Engineer: A phenylalanine on a strand sits amid the site we are looking at, on a DUF4258 domain-containing protein from unclassified Candidatus Micrarchaeota. The target's sequence is: MEYPFPKWLGKPVLFSRHASEEALNDNIPAAKILETLEEGVETKEKRRKGVLELVKGFKDEVLKVVVADRGDCWLVVTVIRFKR

The starting design is a helical minibinder of 89 residues: QKNEKLLEKIRRILEKILKGLKKKKKGKDFIQEIKELIKELKKLLKELGKKGGSEDDEELIHELMQEIFQVEIMIHRVEKRKKKEKKKQ

The predicted pose of the binder on its target:
């Protein structure tokens, strides 16, 4: 039984192998990643077409999520956690 | 290279999660149980990544993390809905 992939901006959100490893190793739950996409602030650095960086502050950390537009999905490329 | 005991533990925990989800329980005790099972599953996946090194193990970790992500999001949405219901009271 499969659960539907979460959607953001009309397309499903998938995780790259690298982002999955980062989330696993740093114990970052997917809910925080999705929250950062939905409620975060887009950074001003826009060096690449189709790539977005969103940042959201949490009590003990700041989370940055980098996503790439793959046409039929948003692919989470990396998740970076900054501890305070 | 062969992590049969570790893989069997992973399979058992995954089965527990899937069985629980099929029962569609939504109580606080159920949600906490699933969270603990995910925590244990992530621990085992970390161990597999350290001891493994086979391409099959890395692909399994990736596949299972996608499943775990979906379950975590489902739980988050259930918890969010319950918070809304309590604020109305």
């Amino acid at each position: 039984m499969e659960y539907p992939f979460p959607k953001w901006l009309g397309k499903p959100v998938l995780f790259s192998r690298h982002a999955s490893e980062e989330a696993l190793n740093d114990n970052i739950p997917a809910a925080k990643i999705l929250e950062t996409l939905e409620e975060g602030v887009e950074t001003k650095e826009k060096r690449r077409k189709g790539v977005l960086e969103l940042v959201k502050g949490f009590k003990d950390e700041v989370l940055k999520v980098v996503v790439a537009d793959r046409g039929d999905c948003w692919l989470v490329v990396t998740v970076i956690r900054f501890k305070r | 290279q062969k992590n049969e005991k570790l893989l069997e533990k992973i399979r058992r925990i995954l089965e527990k999660i899937l069985k629980g989800l099929k029962k569609k329980k939504k109580g606080k005790d159920f949600i906490q149980e699933i969270k603990e099972l995910i925590k244990e599953l992530k621990k085992l996946l970390k161990e597999l990544g350290k001891k493994g090194g086979s391409e099959d193990d890395e692909e399994l970790i990736h596949e299972l993390m996608q499943e775990i992500f979906q379950v975590e999001i489902m739980i988050h949405r259930v918890e969010k809905r319950k918070k809304k219901e309590k604020k109305k009271q």

Analyst: All the structures and binding outcomes here are computed, not measured. In the starting model, the binder's third helix runs across the target's Phe15, while its second helix meets the target's Leu24.

Engineer: Is the K80E mutant a stronger binder than the start, or a weaker one?

Analyst: Neither; it is predicted to bind about equally. Binder Lys80, on the third helix, only grazes target Glu39, and glutamate finds no lasting partner, so there seems little to lose. The start remains the current lead.

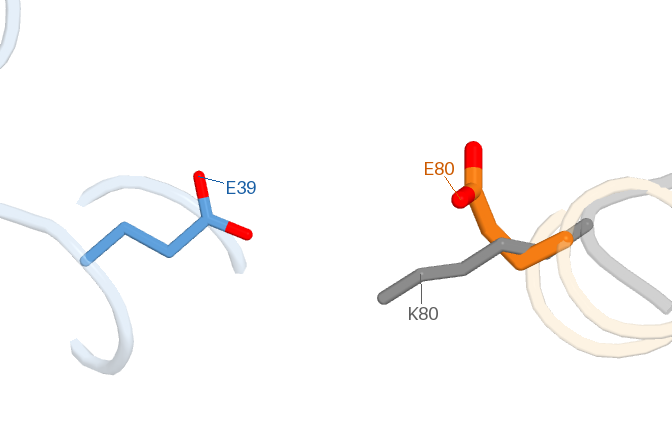
K80E beside target Glu39, with the old side chain gray, the new one orange and the target's residues blue. In every panel, a dashed line is a polar contact in that particular model; the text follows the consensus of the predictions, so the two can differ.

Engineer: Which way does affinity move with H62Y?

Analyst: Upward, in the prediction. On the third helix, histidine rests against target Ser16 and Arg17. Tyrosine lies against Arg17 and Ser20 and takes over a hydrogen bond to the Phe15 backbone from binder Gln66. Either that bond or the larger ring could be helping. H62Y is carried forward.

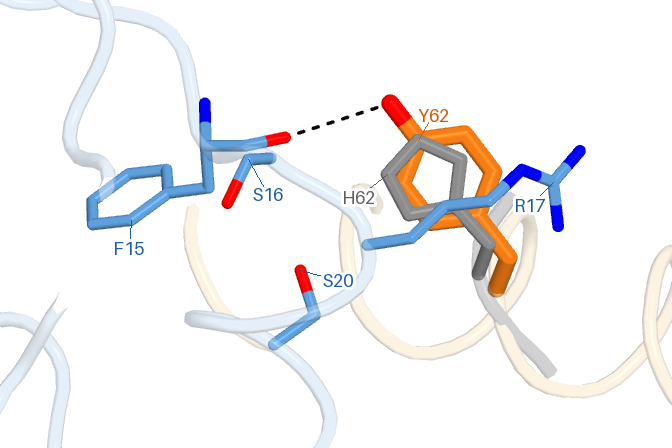
H62Y with target Phe15, Ser16, Arg17 and Ser20.

Engineer: With E59Q+I73V, would the binder hold on more firmly?

Analyst: No, it is expected to hold about as firmly as before. Both sit on the third helix. Position 59 trades a salt bridge with target Arg17 for a hydrogen bond, while the shorter Val73 keeps target Pro6 but no longer reaches Ala30 or Leu34. Neither mutation is kept.

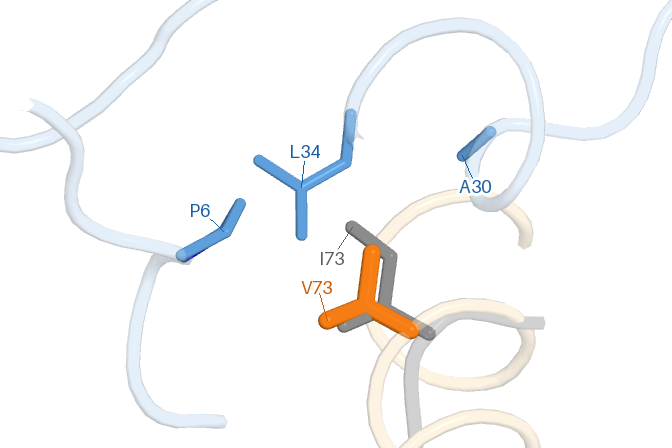
I73V with target Pro6, Ala30 and Leu34.

Engineer: Does K43R make a stronger binder or a weaker one?

Analyst: Neither, by prediction. Lysine and arginine carry the same charge, and neither steadily touches the target from this spot on the second helix. The current lead stands.

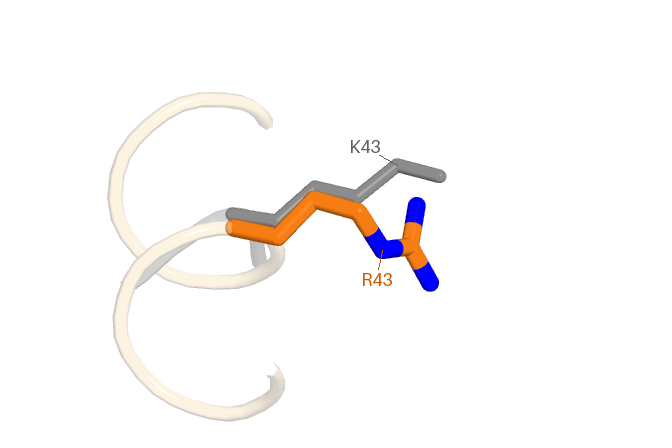
K43R, with no target residue near enough to draw.

Engineer: Where does affinity go with F69I?

Analyst: Downward, in the model, so Phe69 stays. From the third helix, its ring covers target Phe15, Ser20, Ala23 and Ala30. Isoleucine leaves the alanines and touches Leu24. Binder Leu45 and Lys46 lose their hold on that leucine, and new salt bridges elsewhere apparently fail to compensate.

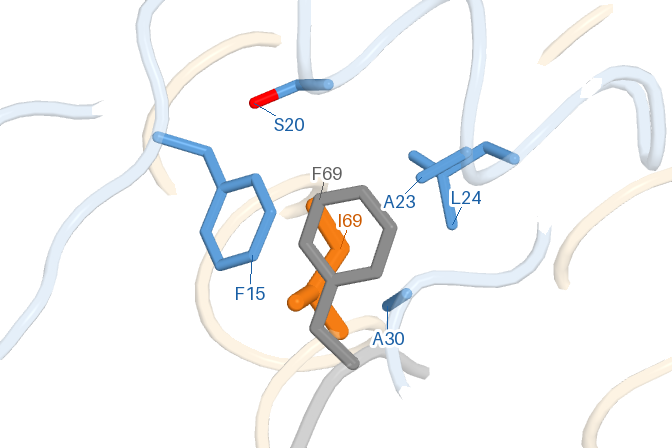
F69I with target Phe15, Ser20, Ala23, Leu24 and Ala30.

Engineer: Would K46E give a firmer grip?

Analyst: No, a looser one is predicted, and it is dropped. Binder Lys46, on the second helix, lies along target Leu24 and Asn25 and hydrogen-bonds to Asn27. Glutamate retains only Leu24. Its negative charge may also be unwelcome near target Asp26.

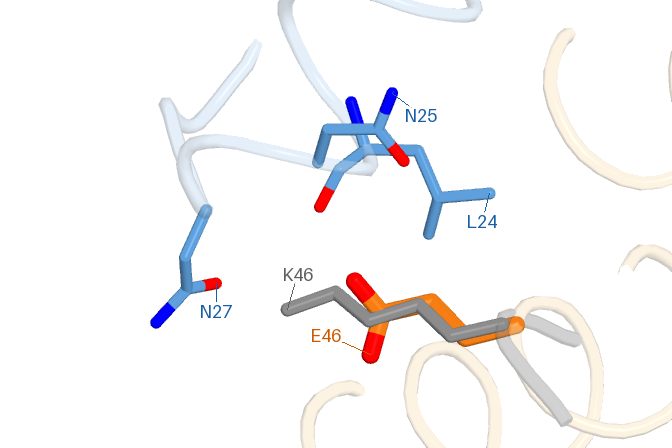
K46E with target Leu24, Asn25 and Asn27.

Engineer: Which describes Q70F better, stronger or weaker?

Analyst: Neither; computed binding is about equal. On the third helix, Gln70 touches target Tyr3, whereas phenylalanine meets Pro4 and Phe5 in the same loop. Binder Leu21 also loses target Tyr3, so gains and losses may cancel. Gln70 stays.

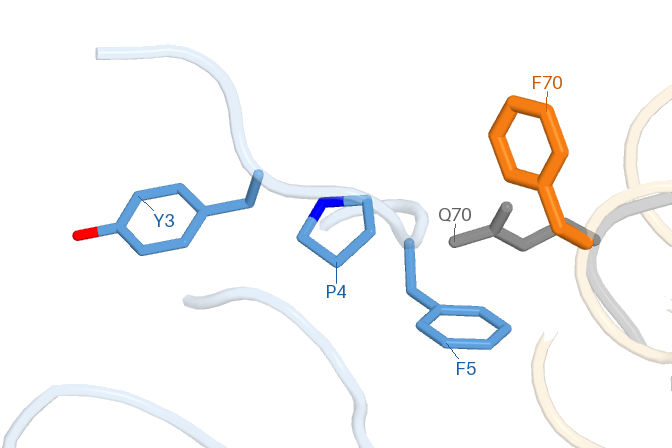
Q70F with target Tyr3, Pro4 and Phe5.

Engineer: Which direction does affinity take with I73M?

Analyst: Upward, by prediction. Methionine keeps isoleucine's contacts with target Pro6, Ala30 and Leu34 and extends to Val13 and Phe15 on the strand. A longer, flexible, nonpolar chain probably fills this hydrophobic patch better. The current lead becomes H62Y+I73M.

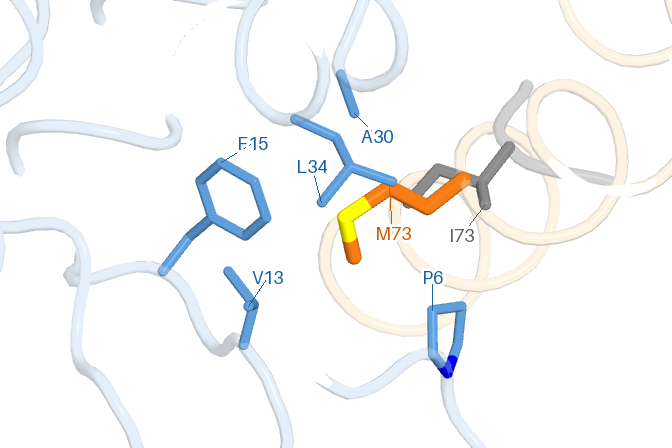
I73M with target Pro6, Val13, Phe15, Ala30 and Leu34.

Engineer: Would K46Q+M65L hold the target more firmly?

Analyst: No, about as firmly in the model. Binder Gln46 still touches target Leu24 and hydrogen-bonds to its backbone, though the Asn27 bond goes. Like lysine, and unlike glutamate, it can donate a hydrogen bond. On the third helix, Leu65 covers target Ser20 and Leu24 as methionine does. The pair is not kept.

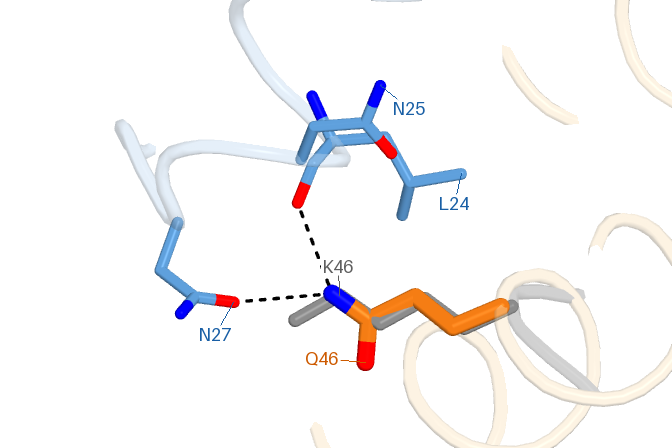
K46Q with target Leu24, Asn25 and Asn27.

Engineer: Is Q66H stronger or weaker than the current lead?

Analyst: Weaker, the prediction says, so Gln66 stays. From the third helix, its amide hydrogen-bonds to target Ser20 and the Phe15 backbone. Histidine keeps the backbone bond and adds contact with target Leu14, but loses Ser20. A rigid ring may be less able to bridge those partners.

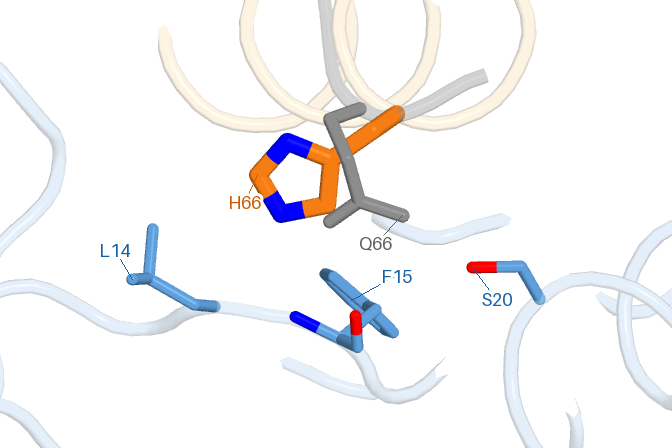
Q66H with target Leu14, Phe15 and Ser20.

Engineer: Which way does F69I move affinity now that the binder has Met73?

Analyst: Downward again in the model, and it is dropped. Isoleucine keeps target Phe15, Ser20 and this time Ala23, but trades Ala30 for Leu24. Binder Lys46 again loses target Leu24 and Asn27, which suggests that part of the cost falls on the neighboring helix.

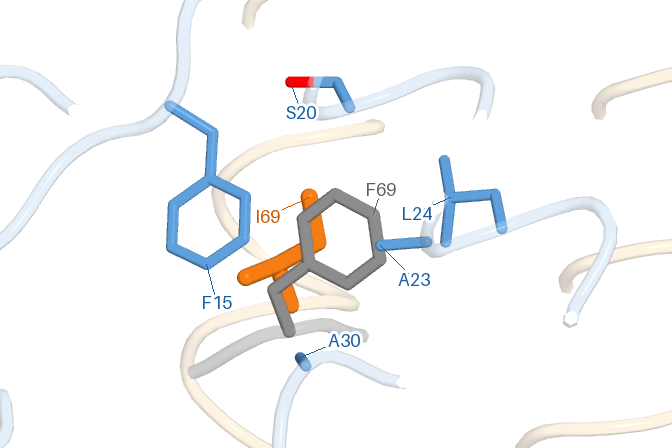
F69I with target Phe15, Ser20, Ala23, Leu24 and Ala30.

Engineer: With Y62F, would the hold be firmer?

Analyst: No, much the same hold is predicted. Phenylalanine lacks the hydroxyl that bonds to target Phe15, yet still rests on Ser16, Arg17 and Ser20. Tyrosine's advantage over histidine therefore probably comes from its larger, less polar ring. Tyr62 stays.

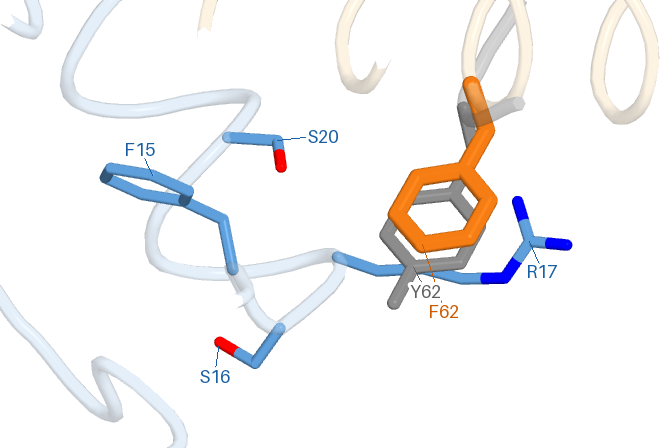
Y62F with target Phe15, Ser16, Arg17 and Ser20.

Engineer: Is the R77E mutant a stronger binder or a weaker one?

Analyst: Neither, as computed. Binder Arg77, on the third helix, bonds to the backbone of target Lys7, touches Leu34 and forms a salt bridge with Glu38. Glutamate instead meets Pro4 and Pro6 and puts a like charge near Glu38. New contacts from binder His76 to target Leu34 and Glu38 may offset that. Arg77 stays.

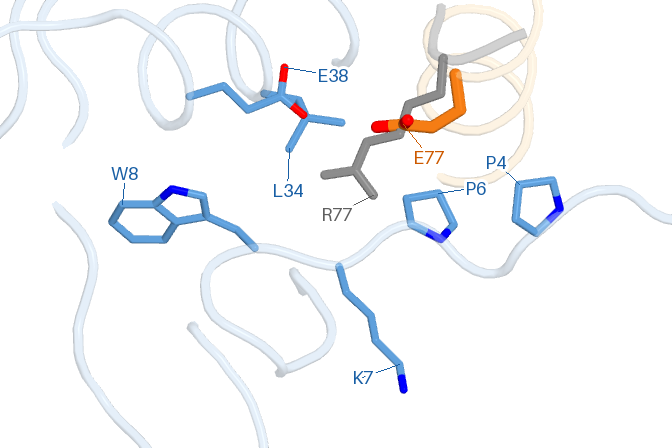
R77E with target Pro4, Pro6, Lys7, Trp8, Leu34 and Glu38.

Engineer: Where does F69N take the affinity?

Analyst: Nowhere; predicted affinity stays put, as does the current lead. Asparagine keeps target Phe15 and Ala30 while giving up Ser20 and Ala23, so an aromatic ring appears dispensable. Isoleucine's trouble may instead be its branched shape, which misses Ala30 and intrudes toward Leu24.

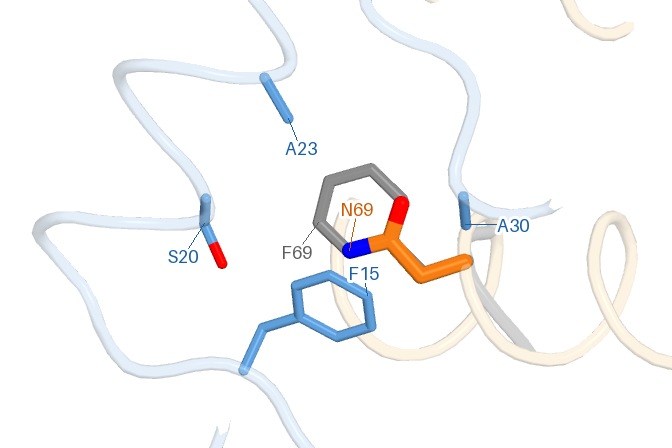
F69N with target Phe15, Ser20, Ala23 and Ala30.

Engineer: Would M65Y+K80F grip more firmly?

Analyst: No, far less firmly by prediction, and both are dropped. In the current lead, Lys80 forms salt bridges with target Glu38 and Glu39, while phenylalanine merely brushes Glu39. Binder Tyr65 keeps target Ser20 and Leu24, but its bulk may push binder Tyr62 off Ser20. Either mutation, or both, could be responsible.

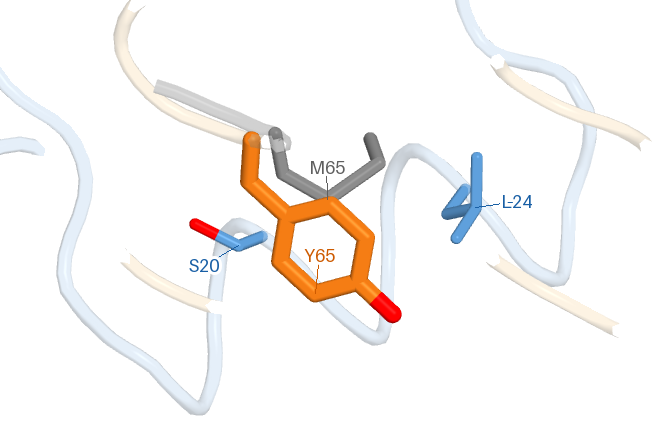
M65Y with target Ser20 and Leu24.

Engineer: Does M73R come out stronger or weaker?

Analyst: Far weaker in the model, so Met73 stays. Arginine still touches target Pro6 and Leu34 but loses Val13, Phe15 and Ala30. Length alone seems insufficient, probably because a charged tip is costly to bury among nonpolar side chains.

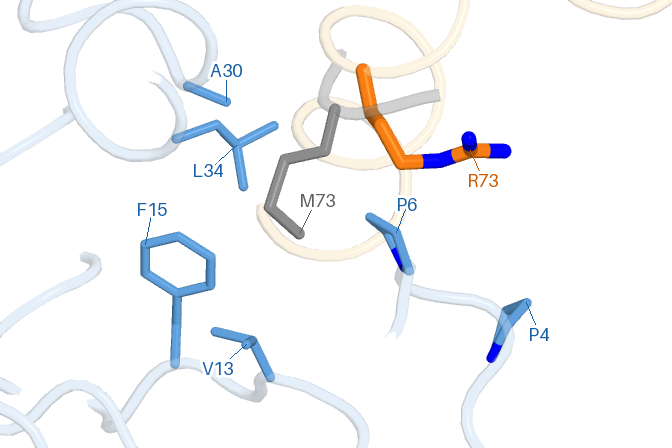
M73R with target Pro4, Pro6, Val13, Phe15, Ala30 and Leu34.

Engineer: Which direction does affinity move with R77G?

Analyst: It stays about level, as computed. Glycine gives up arginine's contacts with target Lys7, Leu34 and Glu38, and the shifts elsewhere do not clearly explain why that costs nothing. Together with R77E, it suggests that a well-connected residue can contribute little. The current lead is unchanged.

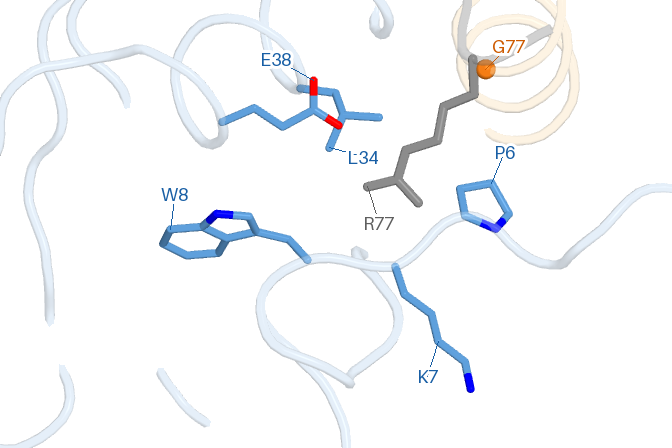
R77G with target Pro6, Lys7, Trp8, Leu34 and Glu38.

Engineer: With L14F+K42R, would the binder hold on more firmly?

Analyst: Yes, a firmer hold is predicted, and both are carried forward. Binder position 14, on the first helix, has no lasting target contact either way. On the second helix, Arg42 keeps lysine's contact with target Leu24 and adds hydrogen bonds to the backbones of Ala23 and Ile28, a job its broad guanidinium group suits. That is a plausible source of the gain, but an effect of Phe14 within the binder cannot be separated from it.

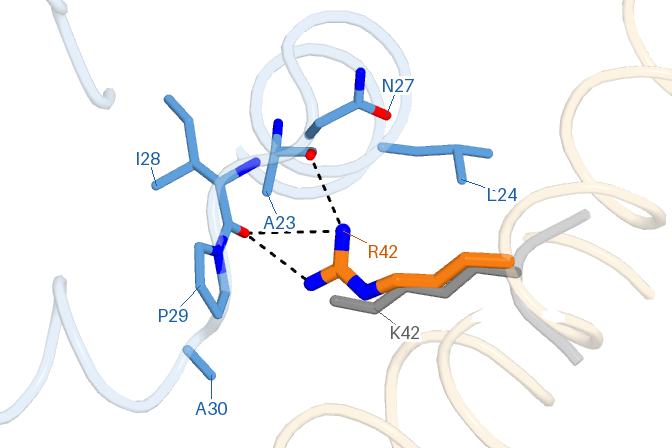
K42R with target Ala23, Leu24, Asn27, Ile28, Pro29 and Ala30.

Engineer: Which design is best overall?

Analyst: L14F+K42R+H62Y+I73M, which is predicted to bind far better than the start: QKNEKLLEKIRRIFEKILKGLKKKKKGKDFIQEIKELIKELRKLLKELGKKGGSEDDEELIYELMQEIFQVEMMIHRVEKRKKKEKKKQ

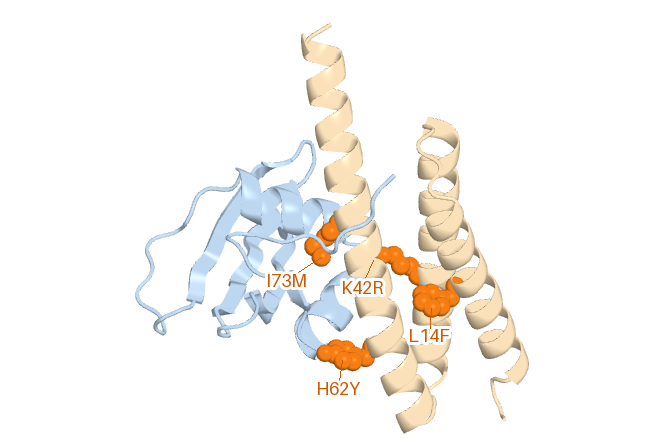
The whole final complex, with the target pale blue, the binder pale orange and the side chains that differ from the start as orange spheres.

Engineer: So what does this target want from a binder?

Analyst: The predictions favor a helix across target Phe15, with a long, nonpolar side chain such as methionine at binder position 73 to fill the adjoining hydrophobic patch. They favor tyrosine or phenylalanine at 62, against target Arg17, and glutamine at 66, bonding to target Ser20. Position 69 accepts phenylalanine or asparagine, both of which reach target Ala30. On the second helix, they favor a hydrogen-bond donor at 46 and possibly arginine at 42, whose benefit is seen only alongside binder Phe14.

Binder positions 43, 70 and 77 tolerate the mutations tried. The predictions argue against arginine at 73 and the M65Y+K80F pair most strongly, and also against glutamate at 46, histidine at 66 and isoleucine at 69.